A site built mostly from loops poses an awkward chemical problem: oily side chains lie beside exposed backbone groups, and covering either means displacing water from both. The target here, a Barstar family protein from Mycobacteriales (possibly one domain of it), presented such a surface to a nanobody. All structures and binding effects below were computed, and none was measured in an experiment.

Target sequence: MSALRARLQDTGYVVRDVRAAKMTTVAGVFDEFAAALQFPFYFGENKDAFDECLADLDDFVGLAFGYVVMVRDAELLLAAEPQQRVWFFDAMDCAARVWAARPTPIAFRVVLQGVPARIRQGFSGEDLPTLRLPS

Starting nanobody: QVKLEESGGGLVQAGRSLRLSCAASEHLSSNYQMGWFRQAPGKERESVAVIYLGTGSTSYADSVKGRFTISRDNAKKTLYLQMNSLKPEDTAVYYCAALDLDEPLYTSWGQGTQVTVSS

In silico complex, binder last:
């Protein structure tokens, strides 16, 4: 268990893991997120439905001070469809904005694990609502 | 670090009410979230109510909506949870929590207070 996960478990956040090895395609992203975040059985498995479900997490995984999605082996994320990475990061950013705009602001963050800092900077042309690790 | 102390727990019959209090060691700024969490035996800790001190806005878990009310008396540095129409499934240890939004990886927790609802 990473030091960040141990810290987050004691914060009142809901923390869920998604495995980038299962998310090499957009369809894989839908399946893995639906399982990890308990999307309802009627989830339509399209980008609009995905955005809607990300905005309703309190109905699925409960009320929290925040939500954190831990992406394991993040170098594999959408590796079979790398052009779709822009969509994914935009969807995460949109979800973070929706949660931050609620009357009781709630954090939504994505943590990329298994990606070295220099490779993450190569991703930095894509803004991510990531949680910075403490020094 | 802010210290939190809960009180007001006990044994109560179903359908009755109970009010929990959480005394804070210092005044908390508008940049805090506070909440009540609970943990029943064999279950994960879950949030039941959250308040943002910046606006006073509140949010509730579906299981307690309409029955529980979170509130704050800023002058007394006290957070309250009014629990009405209590059910046996509300039986849990209740915890007060405070999160400084400037230090989001650090949450202060109270020691917990037991609430037992008998049928």
């Amino acid at each position: 268990m990473s030091a960040l996960r141990a810290r987050l478990q004691d914060t009142g956040y809901v923390v869920r893991d998604v495995r980038a090895a299962k998310m090499t395609t957009v369809a894989g992203v839908f399946d893995e997120f639906a399982a990890a975040l308990q999307f309802p059985f009627y989830f339509g498995e399209n980008k609009d439905a995905f955005d809607e479900c990300l905005a309703d997490l309190d109905d699925f995984v409960g009320l929290a001070f925040g939500y954190v999605v831990m992406v394991r082996d993040a170098e594999l994320l959408l590796a079979a469809e790398p052009q779709q990475r822009v969509w994914f990061f935009d969807a995460m950013d949109c979800a973070a904005r929706v949660w931050a705009a609620r009357p009781t602001p709630i954090a939504f963050r994505v943590v990329l694990q298994g990606v070295p800092a220099r490779i993450r900077q190569g991703f930095s042309g894509e803004d991510l609502p990531t949680l910075r690790l403490p020094s | 670090q802010v210290k939190l102390e809960e009180s007001g727990g006990g044994l109560v019959q179903a359908g009755r009410s109970l009010r929990l209090s959480c005394a804070a060691s210092e005044h908390l700024s508008s940049n805090y979230q506070m909440g009540w969490f609970r943990q029943a035996p064999g279950k994960e800790r879950e949030s039941v109510a959250v308040i943002y001190l910046g606006t006073g806005s509140t949010s509730y878990a579906d299981s307690v909506k309409g029955r529980f009310t979170i509130s704050r008396d800023n002058a007394k540095k006290t957070l309250y949870l009014q629990m009405n129409s209590l059910k046996p499934e509300d039986t849990a240890v209740y915890y007060c929590a405070a999160l400084d939004l400037d230090e989001p990886l650090y949450t202060s927790w109270g020691q917990g207070t037991q609430v037992t609802v008998s049928s």

Numbering is sequential along each chain and follows no antibody scheme. At the start, the binder's Q33, F37, V50, A97 and L99 surrounded target F65. Its CDR2 loop ran along target P103, T104 and P105, while L105 in CDR3 lay against target R7, L8 and L131. Each design was made from, and compared with, the baseline, meaning the best design so far.

## Design 1: G35V

G35V, in CDR1, was predicted to be severely damaging. The glycine had only grazed target F65, and with valine the nanobody could not be reliably placed on the target. Valine branches right beside the backbone and may have fitted this spot poorly, but there were no new contacts to check that against.

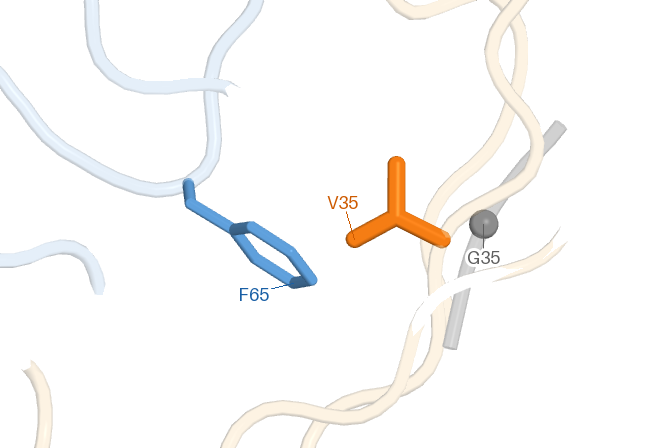
G35V near target F65, with the old side chain in gray, the new one in orange and target residues in blue. Throughout, dashed lines are the polar contacts of just the one model drawn; a bond that most other predictions lack is treated as absent in the text.

## Design 2: M34I

M34I was predicted to be neutral and was not kept. Methionine and isoleucine at this CDR1 position each just brushed target F65, so exchanging one hydrophobic side chain for another probably changed little at the interface.

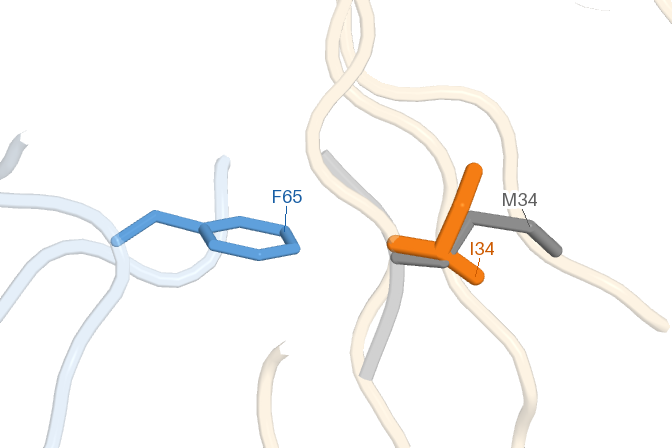
M34I near target F65.

## Design 3: P104M

With P104M in CDR3, the modelled interaction stayed about as strong, and the baseline stood. Proline had scarcely reached target T11 and Y13. Methionine lay against target Y13, A107 and R109 and made a backbone hydrogen bond to Y13, while binder R45 gained a salt bridge with target D10. Losing proline's rigidity may have offset these additions.

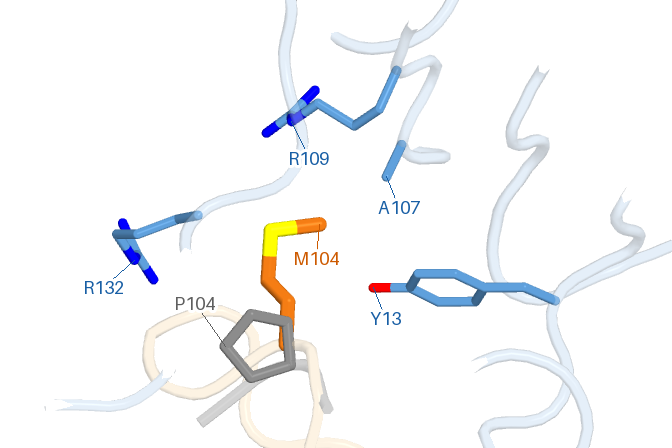
P104M with target Y13, A107, R109 and R132.

## Design 4: Y52E

Y52E, in CDR2, was expected to hurt binding and was dropped. Glutamate touched target T104 and P105 just as tyrosine had. Elsewhere, binder W109 lost contact with target D10, although other contacts formed. An aromatic ring makes a good partner for proline, whereas a carboxylate is costly to pull from water, which plausibly explains the decline.

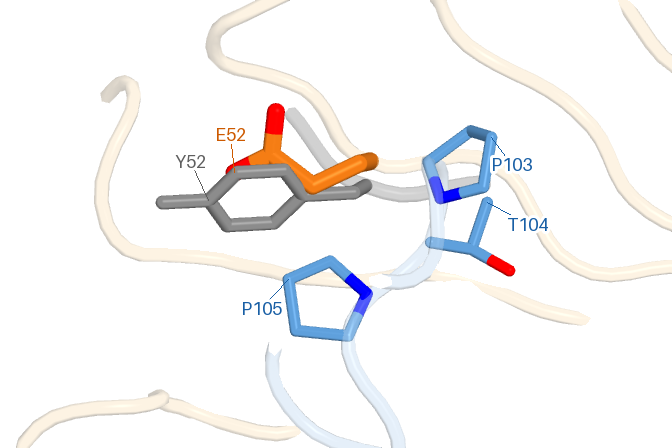
Y52E beside target P103, T104 and P105.

## Design 5: S57W+A97L

S57W+A97L was predicted to be strongly deleterious and was discarded. In CDR2, S57 had hydrogen-bonded to target P103 and T104, and in CDR3, A97 had rested on target F65. No dependable complex emerged once both were enlarged. Crowding was a likely cause, though neither swap could be singled out.

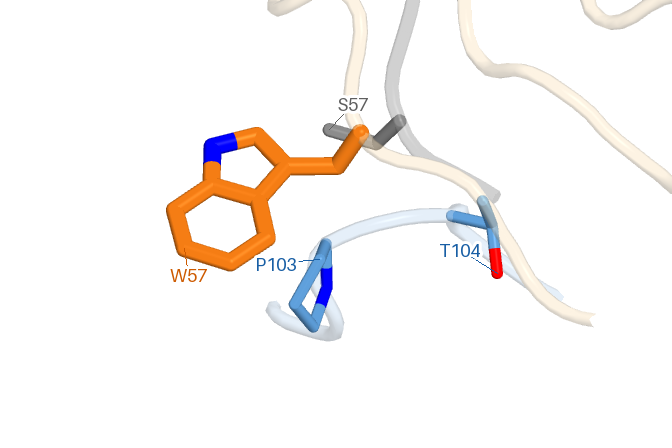
S57W beside target P103 and T104.

## Design 6: Y52R+L105Q

Y52R+L105Q made the modelled interaction weaker, so the starting design remained the baseline. Arginine kept tyrosine's contact with target P105 but lost T104. Glutamine left the leucine's patch of target R7, L8 and L131, instead touching R132 and P134 and hydrogen-bonding to the R132 backbone. Both swaps traded largely hydrophobic side chains for polar ones, and either could have been responsible.

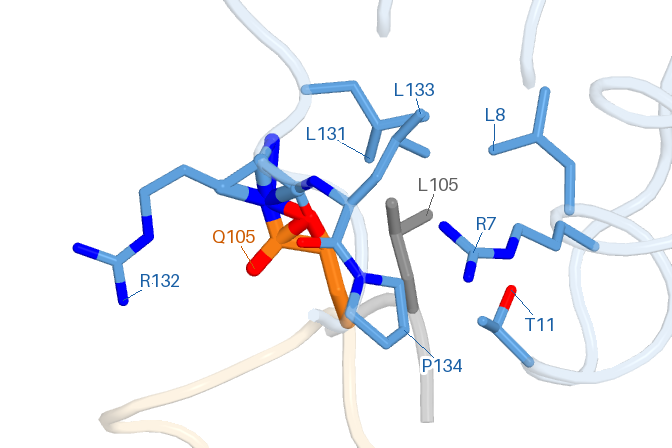
L105Q among target R7, L8, T11 and L131 through P134.

## Design 7: S59A

S59A, in CDR2, was predicted to be tolerated, without a gain that would carry it forward. Serine's hydrogen bond to target T104 disappeared, leaving alanine only faintly in touch with target L63 and T104. Binder R45 gained a salt bridge with target D10. Either the hydroxyl contributed little or that bridge compensated.

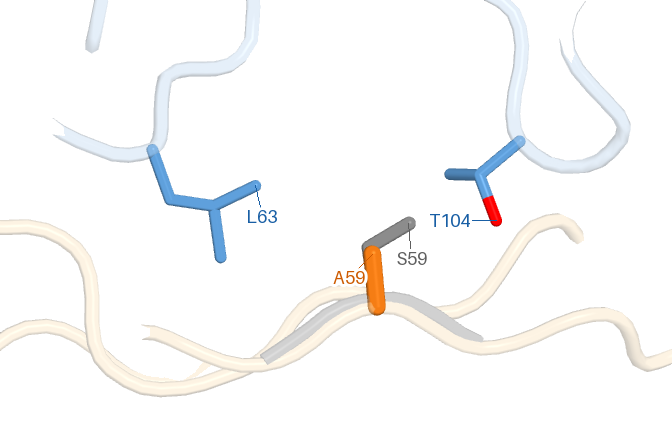
S59A near target L63 and T104.

## Design 8: S57A

S57A was predicted to be beneficial and became the baseline. Alanine still sat against target P103, but serine's hydrogen bond to the P103 backbone was gone, as was the bond from its own backbone to target T104. Binder Y106 also came to rest on target P134. A hydroxyl must shed water to bond across an interface, and here that exchange may not have paid for itself.

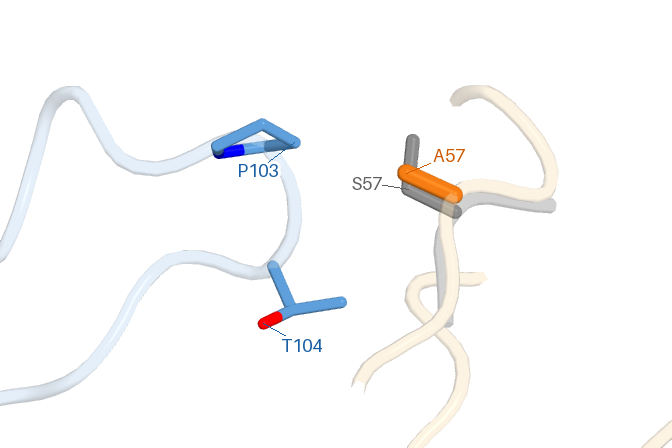
S57A beside target P103 and T104.

## Design 9: Q33G+L105F

Q33G+L105F was expected to be a far weaker binder and was set aside. In CDR1, Q33 had contacted target F65 and P105 and hydrogen-bonded to the P105 backbone. Binder L105 had nestled among target R7, L8 and L131 through P134. The variant gave no trustworthy bound arrangement, so the missing amide, the bulkier ring or both could have been at fault.

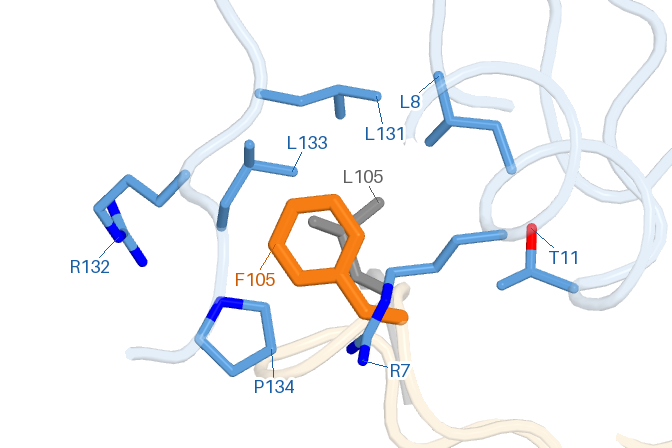
L105F among target R7, L8, T11 and L131 through P134.

## Design 10: Q33S

Q33S was expected neither to help nor to hurt, and the baseline was unchanged. Serine only skimmed target F65 and P105 and lacked glutamine's hydrogen bond to the P105 backbone. The contacts did not explain why this loss cost so little.

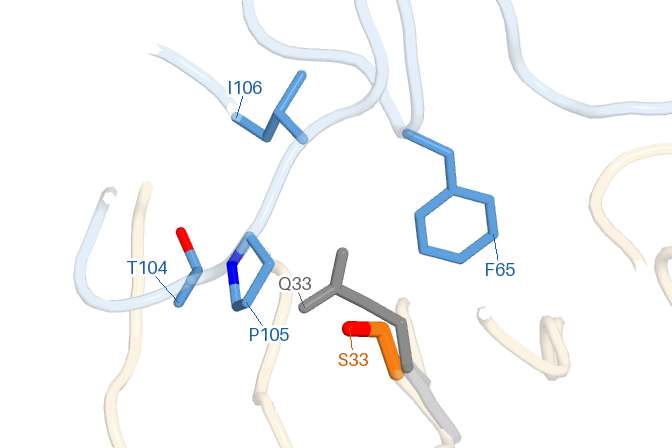
Q33S with target F65, T104, P105 and I106.

## Design 11: Q33N

With Q33N, the modelled interaction got stronger, and the swap joined S57A in the baseline. Asparagine no longer leaned on target P105 but preserved the hydrogen bond to its backbone and the contact with target F65. Binder P104 gained a backbone hydrogen bond to target Y13. Being one methylene shorter, asparagine may have offered the same amide with less flexibility to lose.

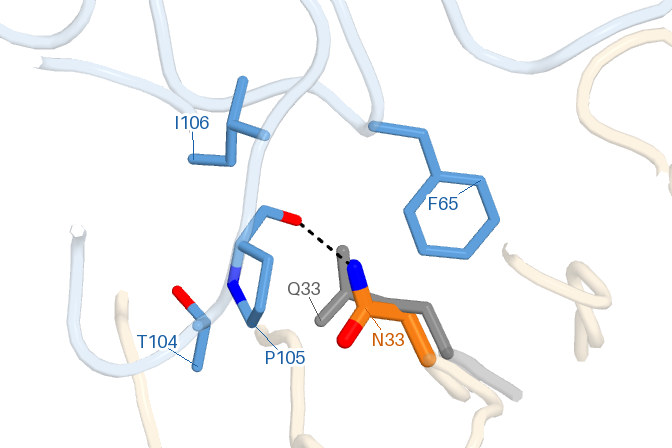
Q33N with target F65, T104, P105 and I106.

## Design 12: A57T+Y106F

A57T+Y106F was predicted to be deleterious and was not adopted. Threonine kept alanine's contact with target P103 and added hydrogen bonds to P103 and T104. Neither aromatic residue at binder position 106 touched the target consistently, and binder L105 lost target R7. The result fitted the idea that a hydroxyl at 57 was unfavorable, but Y106F might also have contributed.

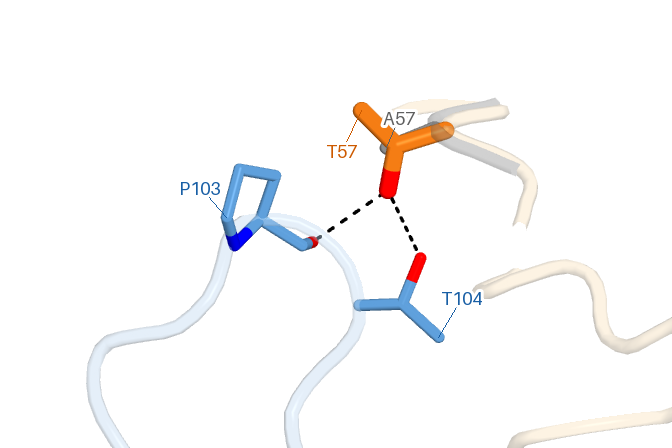
A57T beside target P103 and T104.

## Design 13: T55R

T55R, in CDR2, was expected to hurt binding greatly and was rejected. Threonine had made only glancing contact with target P103, yet the arginine variant had no convincing placement. That slight contact did not account for so large an effect, though the added bulk or charge may have disturbed the loop.

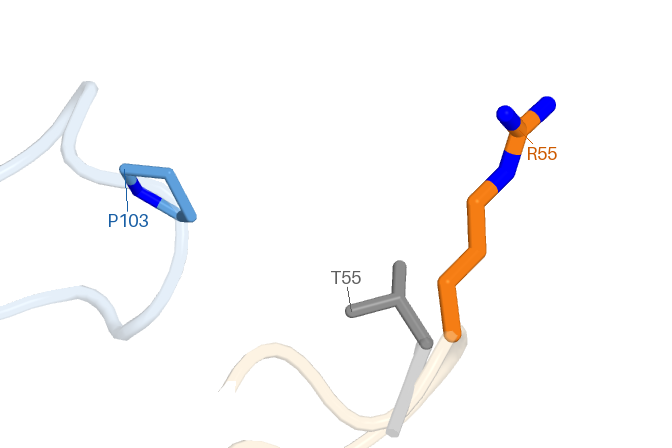
T55R near target P103, with the variant laid onto the earlier design's pose.

## Design 14: G35Y

G35Y was predicted to be neutral, so the baseline held. Unlike glycine, tyrosine pressed against target A64 and F65 and hydrogen-bonded to the A64 backbone. Binder S47 bonded to the target L63 backbone, and binder W109 reached F65. However, binder N33 and V50 lost F65, and V50 also lost L63, so gains and losses may have cancelled. Since tyrosine was accommodated, valine's problem was probably shape more than size.

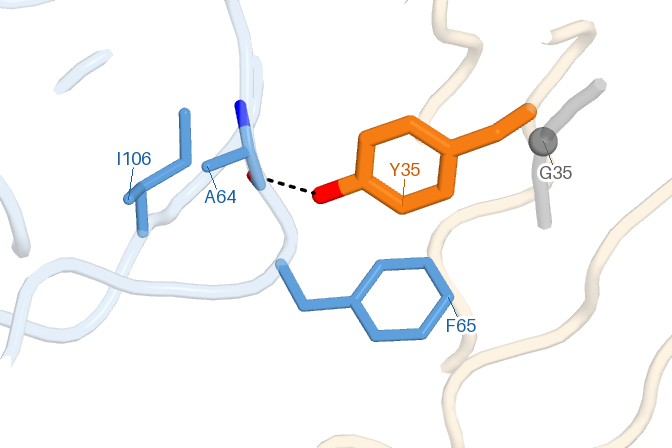
G35Y with target A64, F65 and I106.

## Design 15: G35Y+E103N

G35Y+E103N left the modelled interaction much as it was and was not retained. Tyrosine again engaged target A64 and F65 while binder N33 and V50 gave up F65, and binder S59 lost its hydrogen bond to target T104. Position 103 in CDR3 had no lasting target contact before or after, which may be why removing its charge made little difference.

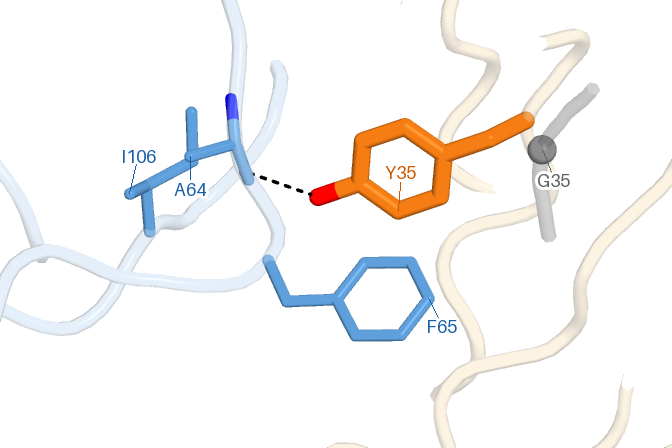
G35Y near target A64, F65 and I106.

## Design 16: G35Y+V50L

G35Y+V50L was predicted to be advantageous, and both swaps were kept. Tyrosine met target A64 and F65 as before. In CDR2, valine had touched target L63, F65 and T104, whereas leucine settled against T104 and I106. Binder R45 and S47 gained hydrogen bonds to the target backbone, while binder T107 lost its own.

Because G35Y alone was neutral, V50L made the difference in this setting, perhaps because the longer leucine found fresh hydrophobic surface once tyrosine covered F65. V50L was never tried alone, so whether it needed the tyrosine remained unknown.

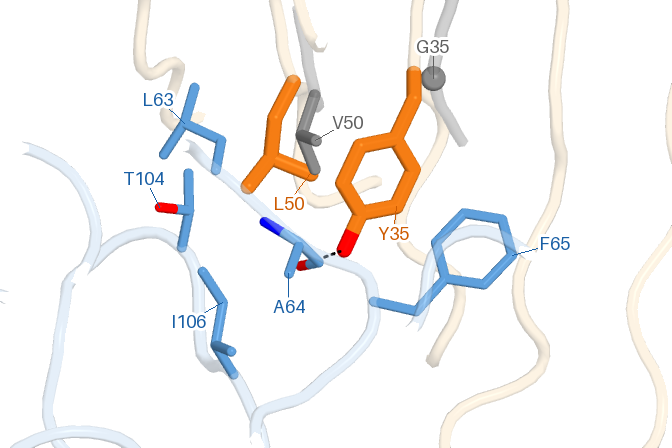
G35Y+V50L with target L63, A64, F65, T104 and I106.

## The final design and the target's preferences

The best design overall was Q33N+G35Y+V50L+S57A. It was expected to be a far stronger binder than the start, and its interface was modelled with confidence.

Final nanobody: QVKLEESGGGLVQAGRSLRLSCAASEHLSSNYNMYWFRQAPGKERESVALIYLGTGATSYADSVKGRFTISRDNAKKTLYLQMNSLKPEDTAVYYCAALDLDEPLYTSWGQGTQVTVSS

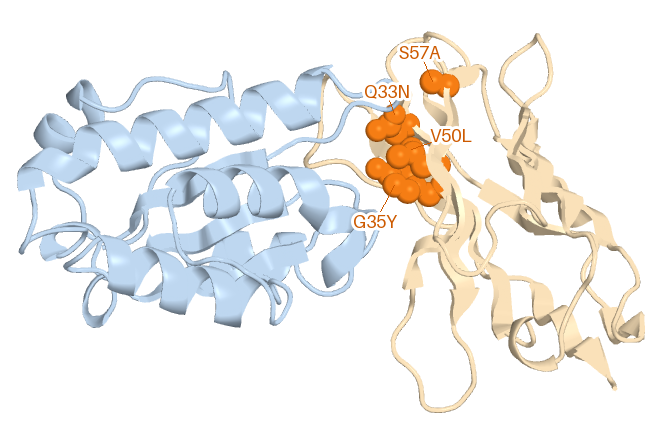
The whole final complex, with the target in pale blue, the binder in pale orange and the side chains that differ from the start as orange spheres.

The predictions favored a largely hydrophobic enclosure for target F65, supplied by binder Y35, F37, A97, L99, T107 and W109. Along the target loop from P103 to I106, they favored leucine at binder position 50 (alongside Y35), tyrosine at 52 and a small, nonpolar alanine at 57. Binder L105 covered the separate patch of target R7, L8 and L131.

The favored polar groups mostly addressed the target's backbone: a short amide at binder position 33 for P105, tyrosine at 35 for A64, and framework R45 and S47 for D10, T11 and L63. Extra hydrogen bonds alone did not ensure a predicted gain. The predictions argued against valine at binder position 35, glutamate at 52 and arginine at 55. With less certainty, because those swaps came in pairs, they also argued against enlarging 57 or 97, placing glycine at 33 or arginine at 52, and replacing L105 with glutamine or phenylalanine.